Scientist: The target is a glutamyl-tRNA amidotransferase from the Patescibacteria group, possibly just one domain: MISETIQKQIHQAMKAKASLRLETLKMLSTALTNAEIAKKRVKLTEEEEIKVVKSEAKKRKDAIELYKKGEALDKAKKEELELKILEEYLPEEMAESELEKIVTETIQETGTNSIADMGKVMGAVMAKVAGKADGGRVSEIVKKKLR

The starting antibody Fv, numbered sequentially along each chain: VH: EVQLQESGPSLVKPSQTLSLTCSVTGDSIENNDWSWIRKFPGNKLEYMGYIFDDGHTYYHPSLKSRISITRDTSKNQHYLQLSSVTTEDTATYYCANIFRGYWGEGTLVTVSA VL: DIVLTQSPATLSVTPGDSVSLSCRASQSVENVLHWYQQKSHESPRLLIKYAKMRASGIPSRFSGSGSGTDFTLSINSVETEDFGMYFCQQTYDQPYTFGGGTKLEIK

A model of the two together, with the target as the first chain:
């Protein structure tokens, strides 16, 4: 849970005098608190926390595009560094083309050709993606390939 | 957020057909596989079968002659029918998407004369 | 059918204890084994998928290990909300099957 560790990470950034990281984590902590208040002070789920991080990351991505168009490259670079810090809290996501390639290769390696083999294929693919793709997303691709 | 809700009768007589509905909100059943699982008295879980998003079904071999799983994509619902029930079919019935980890609240069905 | 045997059937502990729950498969399921928690009057909650991957929203005190036929769910420093039933499930080969469960109860 991000909300359970964020204060410790703020203290660590303060002790390390990592001023940009400290500022970024304080903004993230405020965003998490505001989301809890919007839910009448109900603790966020881990999925809701990730959604907040994604929203903050998108703000930086949009700002980077605007600053680059306006040739404010020093401001764009600051936003890029903040974005990189926020991305540490996001699960990595695999591109669909890369996932389809892994699925196709796995089906060939396991010698499977039937939906009855879906469990075997899922196990091998999930090991290869190492958490970078959701099981529901993987299962949809595997079904299509074994159909 | 995805929510699943089972509905149907809580009491069914032996030899009748048990019919349950799973209503899904927050996602379309055309994009997901949906399963039926039951939990017997004594905490034994049995995977009954599923329906794929393309309409294909799988049924547990022990239930194959009595079970039907169907769907209605316009209502975002899927259905379980289990014919010729006996008291051994008394259980809590769940709908679920096991690959995404979503489970309904479950509904207790008692088969009793 | 692949039989999953869970042990112990009941585990009585004090909050703060660390525990391990065992699931043994009658034949290899590779890594395609999942762990569920079910508290009284609640639906099953996915904890661990594919032997060792924590599901979304699951506290880090839960971890899974093992492959093939022998699997373990570990709970580091049990909390009061952790008491309830724990089931393993394989989706490696049809029919998909569940273990008989381990009841985690307060001592």
């Amino acid at each position: 849970m991000i909300s359970e560790t964020i204060q410790k990470q703020i203290h660590q950034a303060m002790k390390a005098k990592a001023s940009l990281r400290l500022e970024t984590l304080k903004m993230l902590s405020t965003a998490l608190t505001n989301a809890e208040i919007a839910k009448k002070r109900v603790k966020l789920t881990e999925e809701e926390e990730i959604k907040v991080v994604k929203s903050e990351a998108k703000k930086r991505k949009d700002a980077i595009e605007l600053y680059k168009k306006g040739e404010a490259l020093d401001k764009a670079k600051k936003e890029e560094l903040e974005l990189k810090i926020l991305e540490e809290y996001l699960p990595e996501e695999m591109a669909e083309s890369e996932l389809e390639k892994i699925v196709t290769e796995t089906i060939q390696e396991t010698g499977t050709n039937s939906i009855a083999d879906m469990g075997k294929v899922m196990g091998a693919v999930m090991a290869k993606v190492a958490g970078k793709a959701d099981g529901g997303r993987v299962s949809e691709i595997v079904k299509k390939k074994l159909r | 957020e995805v929510q699943l809700q089972e509905s149907g009768p809580s009491l069914v007589k032996p030899s009748q057909t048990l019919s349950l509905t799973c209503s899904v909100t927050g996602d379309s059943i055309e994009n997901n596989d949906w399963s039926w699982i039951r939990k017997f008295p004594g905490n034994k879980l049995e995977y009954m079968g599923y329906i794929f998003d393309d309409g294909h079904t799988y049924y547990h071999p022990s239930l194959k002659s009595r079970i039907s799983i169907t769907r209605d994509t316009s209502k975002n619902q899927h259905y379980l029918q289990l014919s010729s029930v006996t008291t051994e079919d008394t259980a809590t019935y769940y709908c679920a998407n096991i690959f995404r980890g979503y489970w309904g609240e479950g509904t207790l069905v008692t088969v009793s004369a | 059918d692949i039989v999953l045997t869970q042990s112990p059937a009941t585990l009585s502990v004090t909050p703060g204890d660390s525990v391990s729950l065992s699931c043994r498969a009658s034949q290899s399921v590779e890594n395609v084994l999942h762990w569920y928690q079910q508290k009284s009057h609640e639906s099953p909650r996915l904890l661990i998928k594919y032997a060792k991957m924590r599901a979304s929203g699951i506290p880090s005190r839960f971890s899974g290990s093992g492959s093939g036929t022998d699997f373990t769910l570990s709970i580091n420093s049990v909390e009061t909300e952790d008491f309830g039933m724990y089931f393993c499930q394989q989706t490696y080969d049809q029919p998909y099957t569940f273990g008989g469960g381990t009841k985690l109860e307060i001592k």

Colleague: Every structure and binding effect here is a model's prediction, not an experimental finding.

Scientist: The first candidate carries heavy F99W. How does it compare with the start?

Colleague: It is superior by the score and becomes the reference. In CDR-H3, F99 lies against the target's M118, M122 and S139. Tryptophan keeps those contacts and reaches G119, so its broader ring probably covers this methionine-rich patch more fully. Heavy D53 also gains a salt bridge to the target's R147.

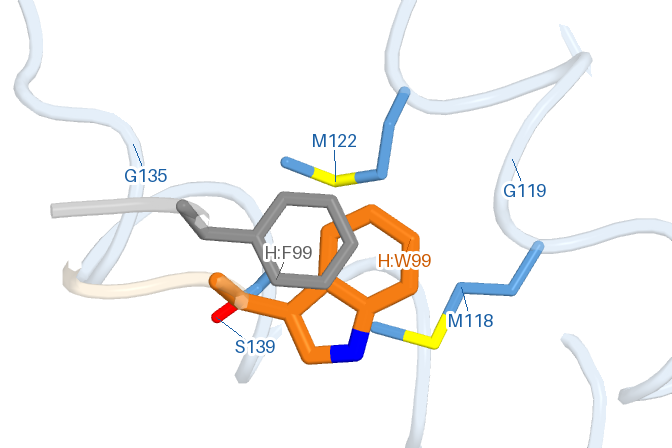
Heavy F99W near M118, G119, M122 and S139, with the old side chain gray, the new one orange and target residues blue. The close-ups each come from a single predicted structure, whose polar contacts are dashed; the text follows the consensus of the predictions, so the two can differ.

Scientist: What about heavy D53W, D54E and R100S together?

Colleague: That candidate is inferior. In CDR-H2, D53 pairs with the target's K143 and R147, whereas tryptophan only rests against K143. E54 scarcely reaches R147, D54's salt-bridge partner. In CDR-H3, serine gives up R100's contact with G136 and its bridge to E140. Light S56 also leaves the target's E47. Lost charge pairing is a plausible cause, though no substitution is isolated.

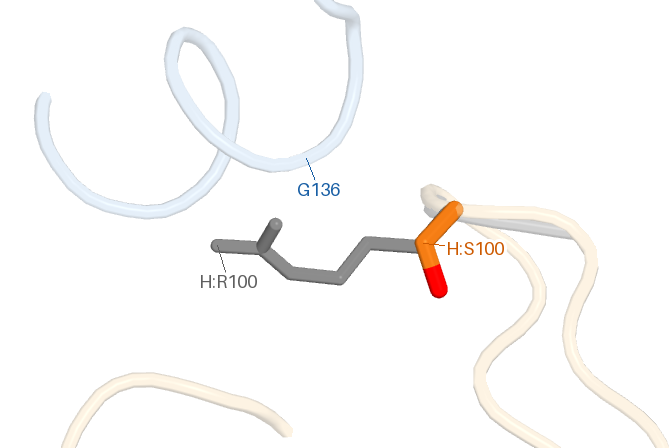
Heavy R100S near the target's G136, with the old binder overlaid on the new pose.

Scientist: And light Y92W, in CDR-L3?

Colleague: By the score, it is inferior to the reference. Either ring lies against the target's K120, so the larger one finds no new partner. Farther away, light S56 loses its hydrogen bond and packing with E47.

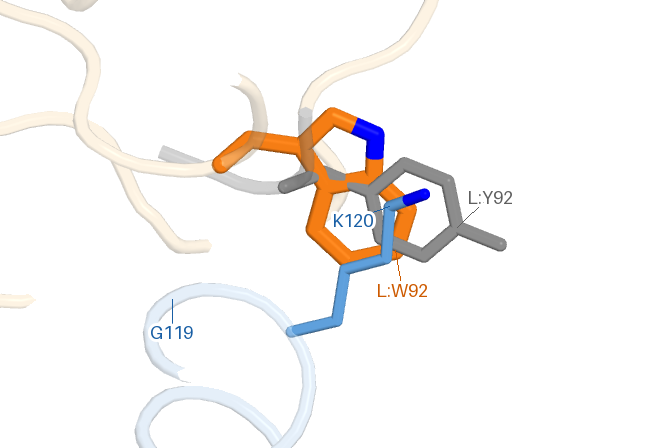
Light Y92W beside the target's G119 and K120.

Scientist: Suppose that position gets smaller, with light Y92V?

Colleague: Valine is inferior too. It still touches K120, while light S56 stops packing against E47. With both a larger and a smaller residue keeping the lysine contact, the local contacts don't explain these results.

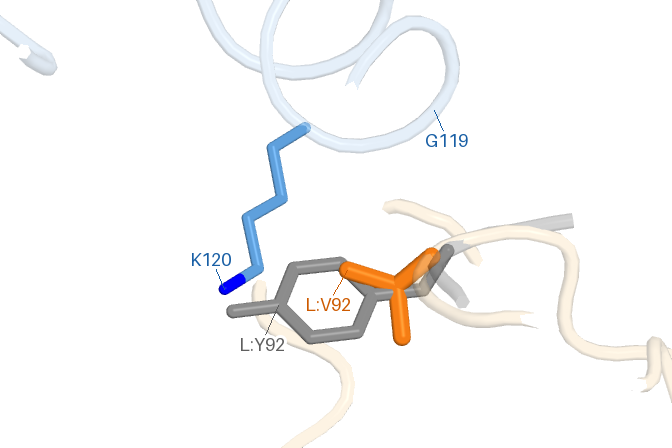
Light Y92V beside the target's G119 and K120.

Scientist: How does light N31Q fare, in CDR-L1?

Colleague: It comes out inferior. Glutamine, like asparagine, sits against the target's G123 and hydrogen-bonds to its backbone. However, light Y50 loses M122, light M53 loses M126, and light S56 loses its hydrogen bond to E47. Accommodating the longer side chain may nudge CDR-L2 away from the target.

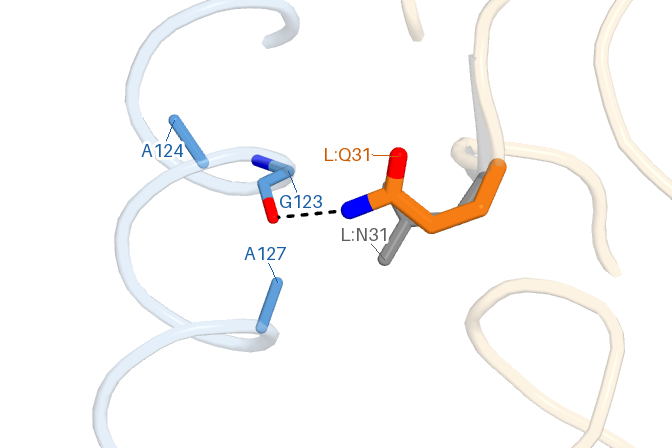
Light N31Q near the target's G123, A124 and A127, with the old binder overlaid on the new pose.

Scientist: What happens with light Y50T?

Colleague: The score marks it as far inferior. This CDR-L2 tyrosine spans the target's M122, G123 and M126, and with threonine the complex has no reliably predicted arrangement. A flat ring can lie close over a helix where glycine leaves room, and short, branched threonine probably cannot fill that space.

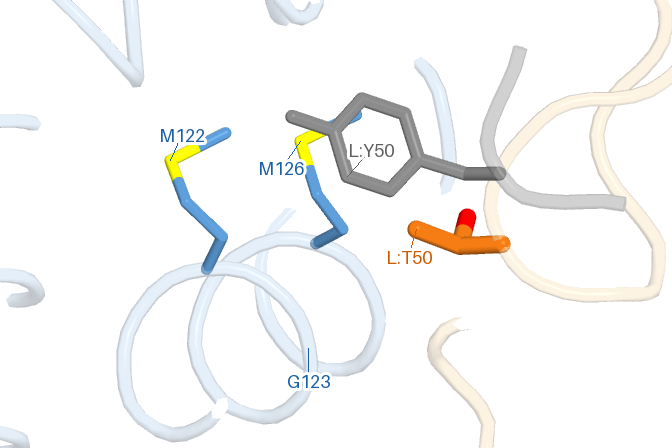
Light Y50T with the target's M122, G123 and M126.

Scientist: Next comes heavy N31L and D33R, with light S56T.

Colleague: This candidate is far inferior, and the antibody docks differently. In CDR-H1, heavy N31 only grazes the target's E140, and D33 forms a salt bridge with K143. Afterward, L31 lies against K77, E80, L81 and K84, while R33 pairs with E88 but sits near the like-charged R21. Light 56 trades E47 for E92 and K132. Reversing the charge facing K143 may disfavor the original site, but the three substitutions can't be separated.

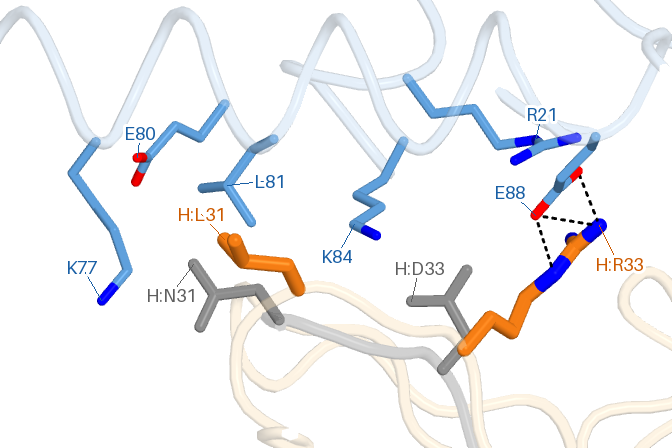
Heavy N31L and D33R among the target's R21, K77, E80, L81, K84 and E88, with the old binder overlaid on the new pose.

Scientist: What does heavy F52L do, in CDR-H2?

Colleague: It is superior by the score, so the reference now carries heavy W99 and L52. Phenylalanine touches the target's I115, M118 and K143, and leucine keeps I115 and K143. A smaller hydrophobic residue may fit more comfortably, though the contacts show no gain. Light S56 loses E47 here as well, so that loss alone is a weak explanation for the earlier setbacks.

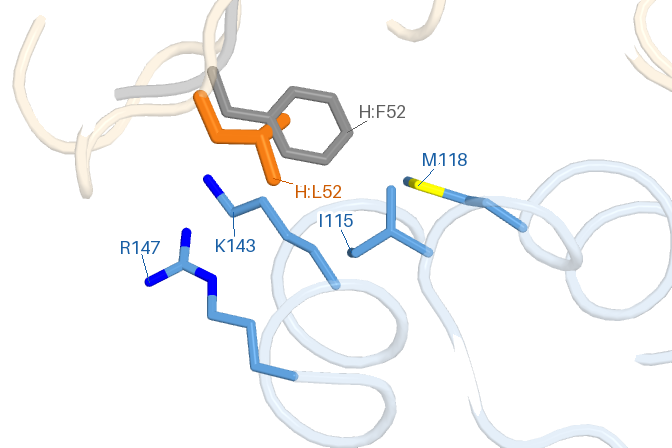
Heavy F52L near the target's I115, M118, K143 and R147.

Scientist: And light T91P, in CDR-L3?

Colleague: The score is about level, and the reference stays. Threonine and proline both merely brush the target's G119, which may be why the swap matters little. Heavy L52 slips off K143 without evident cost.

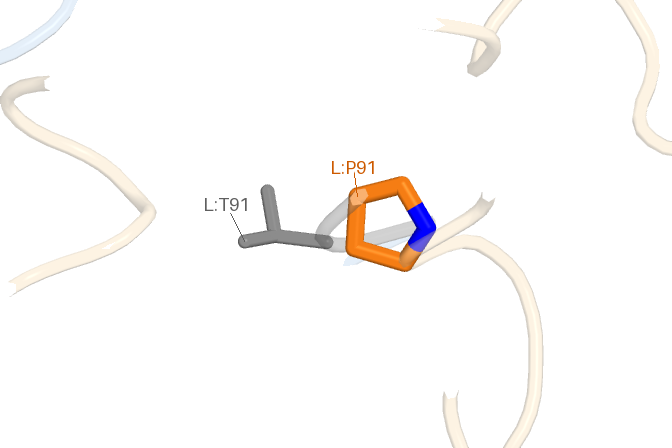
Light T91P, with no target residue close enough to be drawn.

Scientist: How about light Q94E, in the same loop?

Colleague: It is essentially tied with the reference and isn't kept. Both side chains rest on the target's A116, which offers the new charge no partner. Heavy L52 loses its contact with K143, and heavy D53 its salt bridge to that lysine.

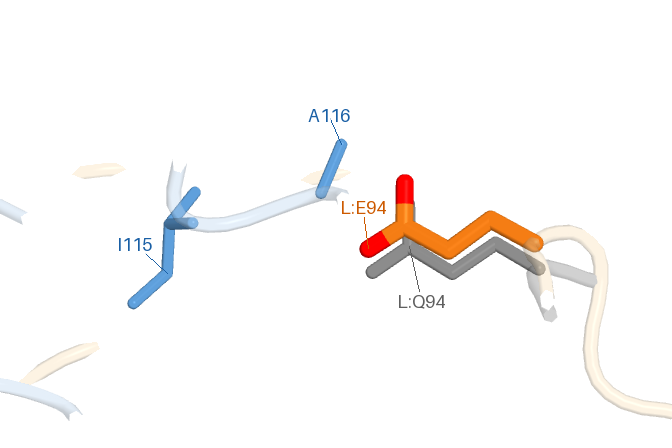
Light Q94E beside the target's I115 and A116.

Scientist: What if heavy G101F is combined with light Y92W and Q94E?

Colleague: Together they are superior, and all three enter the reference. Heavy 101, in CDR-H3, has no lasting target contact as glycine or phenylalanine. Light 92 stays on K120, and light 94 on A116. Around them, light D93 gains a salt bridge to K120, heavy D33 and D53 no longer sit close to the like-charged E140, and heavy L52 leaves K143.

Better charge matching may account for the gain. Neither light substitution helps alone in its earlier setting, but G101F is never tested alone, so the credit stays with the combination.

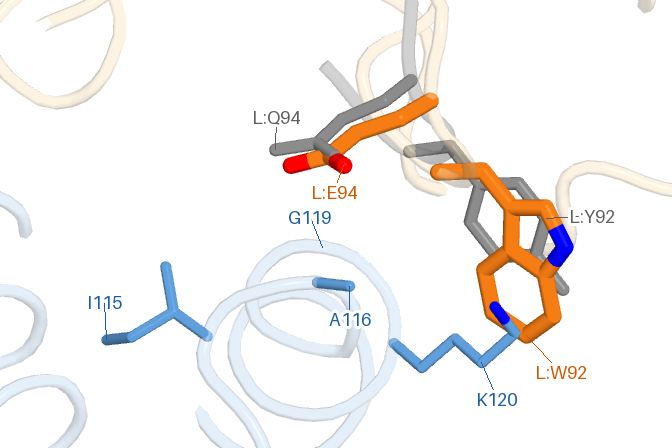
Light Y92W and Q94E near the target's I115, A116, G119 and K120.

Scientist: Now take heavy N31H and D33Y, with light W92L.

Colleague: The result is far inferior by the score, with a shifted pose. Histidine loses heavy N31's backbone hydrogen bond to the target's K143. Tyrosine exchanges D33's bridge to K143 for packing against M118 and M122, and light 92 moves from K120 to G123.

Heavy D53 and R100 gain bridges to K143 and D134, respectively, but the R100 bridge to E140 and the light D93 bridge to K120 disappear, as does heavy Y50's contact with I115. Both candidates that replace D33 change the pose, suggesting it helps position the antibody, although each carries other substitutions.

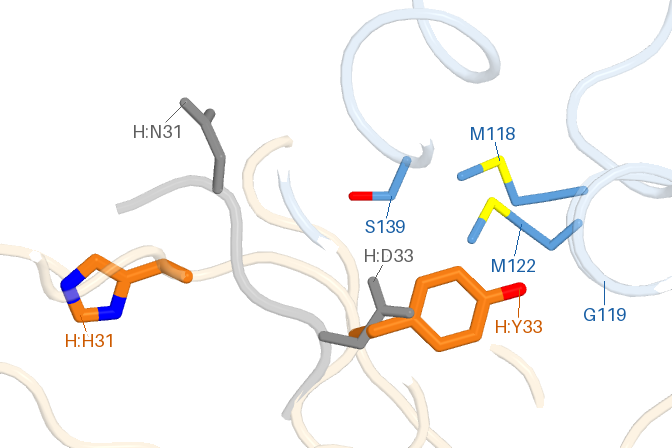
Heavy D33Y and N31H with the target's M118, G119, M122 and S139, and the old binder overlaid on the new pose.

Scientist: What about heavy N32R, in CDR-H1?

Colleague: It scores about the same, leaving the reference unchanged. Asparagine only skims the target's E140 and K143, and arginine holds no stable contact, so its charge apparently goes unused.

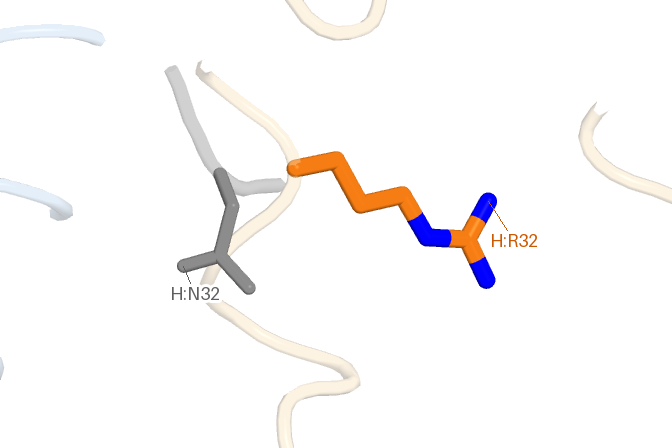
Heavy N32R, with the old binder overlaid on the new pose and no target residue near enough to be drawn.

Scientist: And heavy N31D, N32S and D54E?

Colleague: They make no real difference to the score and aren't carried forward. D31 keeps the backbone hydrogen bond to the target's K143, packs against K143 and K144, and adds a salt bridge to R147. S32 remains marginal, while E54 preserves D54's packing and bridge with R147. Acids suit this basic patch, but another exposed charge pair may barely repay the cost of shedding water.

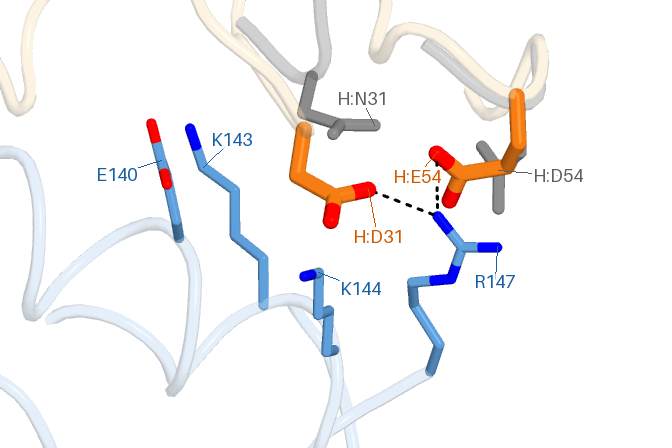
Heavy N31D and D54E near the target's E140, K143, K144 and R147, with the old binder overlaid on the new pose.

Scientist: How do heavy N31K and L52F fare with light E94K?

Colleague: They are inferior to the reference. Heavy K31 loses the hydrogen bond to the target's K143 and just grazes E140. F52 keeps I115 and adds K143, while light K94 hardly reaches A116. Heavy D53 gains a bridge to K143, and R100 engages D134 but loses its hydrogen bond to G136. Heavy Y50 leaves I115, and W99 leaves G119. The added lysines may suit this lysine-rich surface poorly, but the candidate also undoes the favorable F52L.

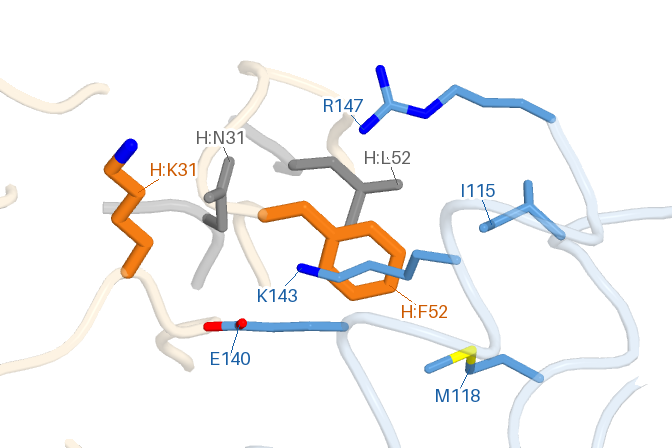
Heavy L52F and N31K near the target's I115, M118, E140, K143 and R147.

Scientist: Which design is best overall?

Colleague: The one with heavy F52L, F99W and G101F plus light Y92W and Q94E. It is far superior to the start by the score, and its interface is confidently predicted.

Its sequence is: VH: EVQLQESGPSLVKPSQTLSLTCSVTGDSIENNDWSWIRKFPGNKLEYMGYILDDGHTYYHPSLKSRISITRDTSKNQHYLQLSSVTTEDTATYYCANIWRFYWGEGTLVTVSA VL: DIVLTQSPATLSVTPGDSVSLSCRASQSVENVLHWYQQKSHESPRLLIKYAKMRASGIPSRFSGSGSGTDFTLSINSVETEDFGMYFCQQTWDEPYTFGGGTKLEIK

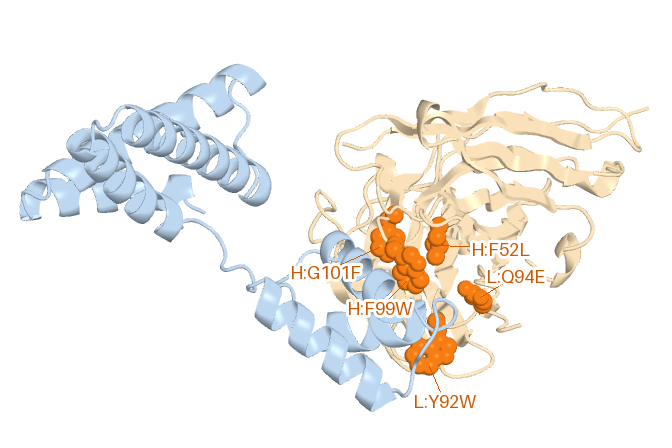
The final complex, with the target pale blue, the binder pale orange and side chains that differ from the start as orange spheres.

Scientist: So what does this target want from a binder?

Colleague: The predictions favor broad aromatic rings over its methionine-rich helix: heavy W99 on M118, G119 and M122, and light Y50 on M122, G123 and M126. They prefer leucine to phenylalanine at heavy 52, against I115, and asparagine to glutamine at light 31, against G123.

Around that core, they favor matched charges: heavy D33 with K143, acids at heavy 53 and 54 with R147, heavy R100 with E140, and light D93 with K120. Light W92 and E94 are supported only as a set with heavy F101.

Avoid shrinking light Y50 to threonine, and be wary of replacing heavy D33 or stripping out several salt bridges at once. Swaps at marginal positions, such as heavy 32 and light 91, bring no predicted gain.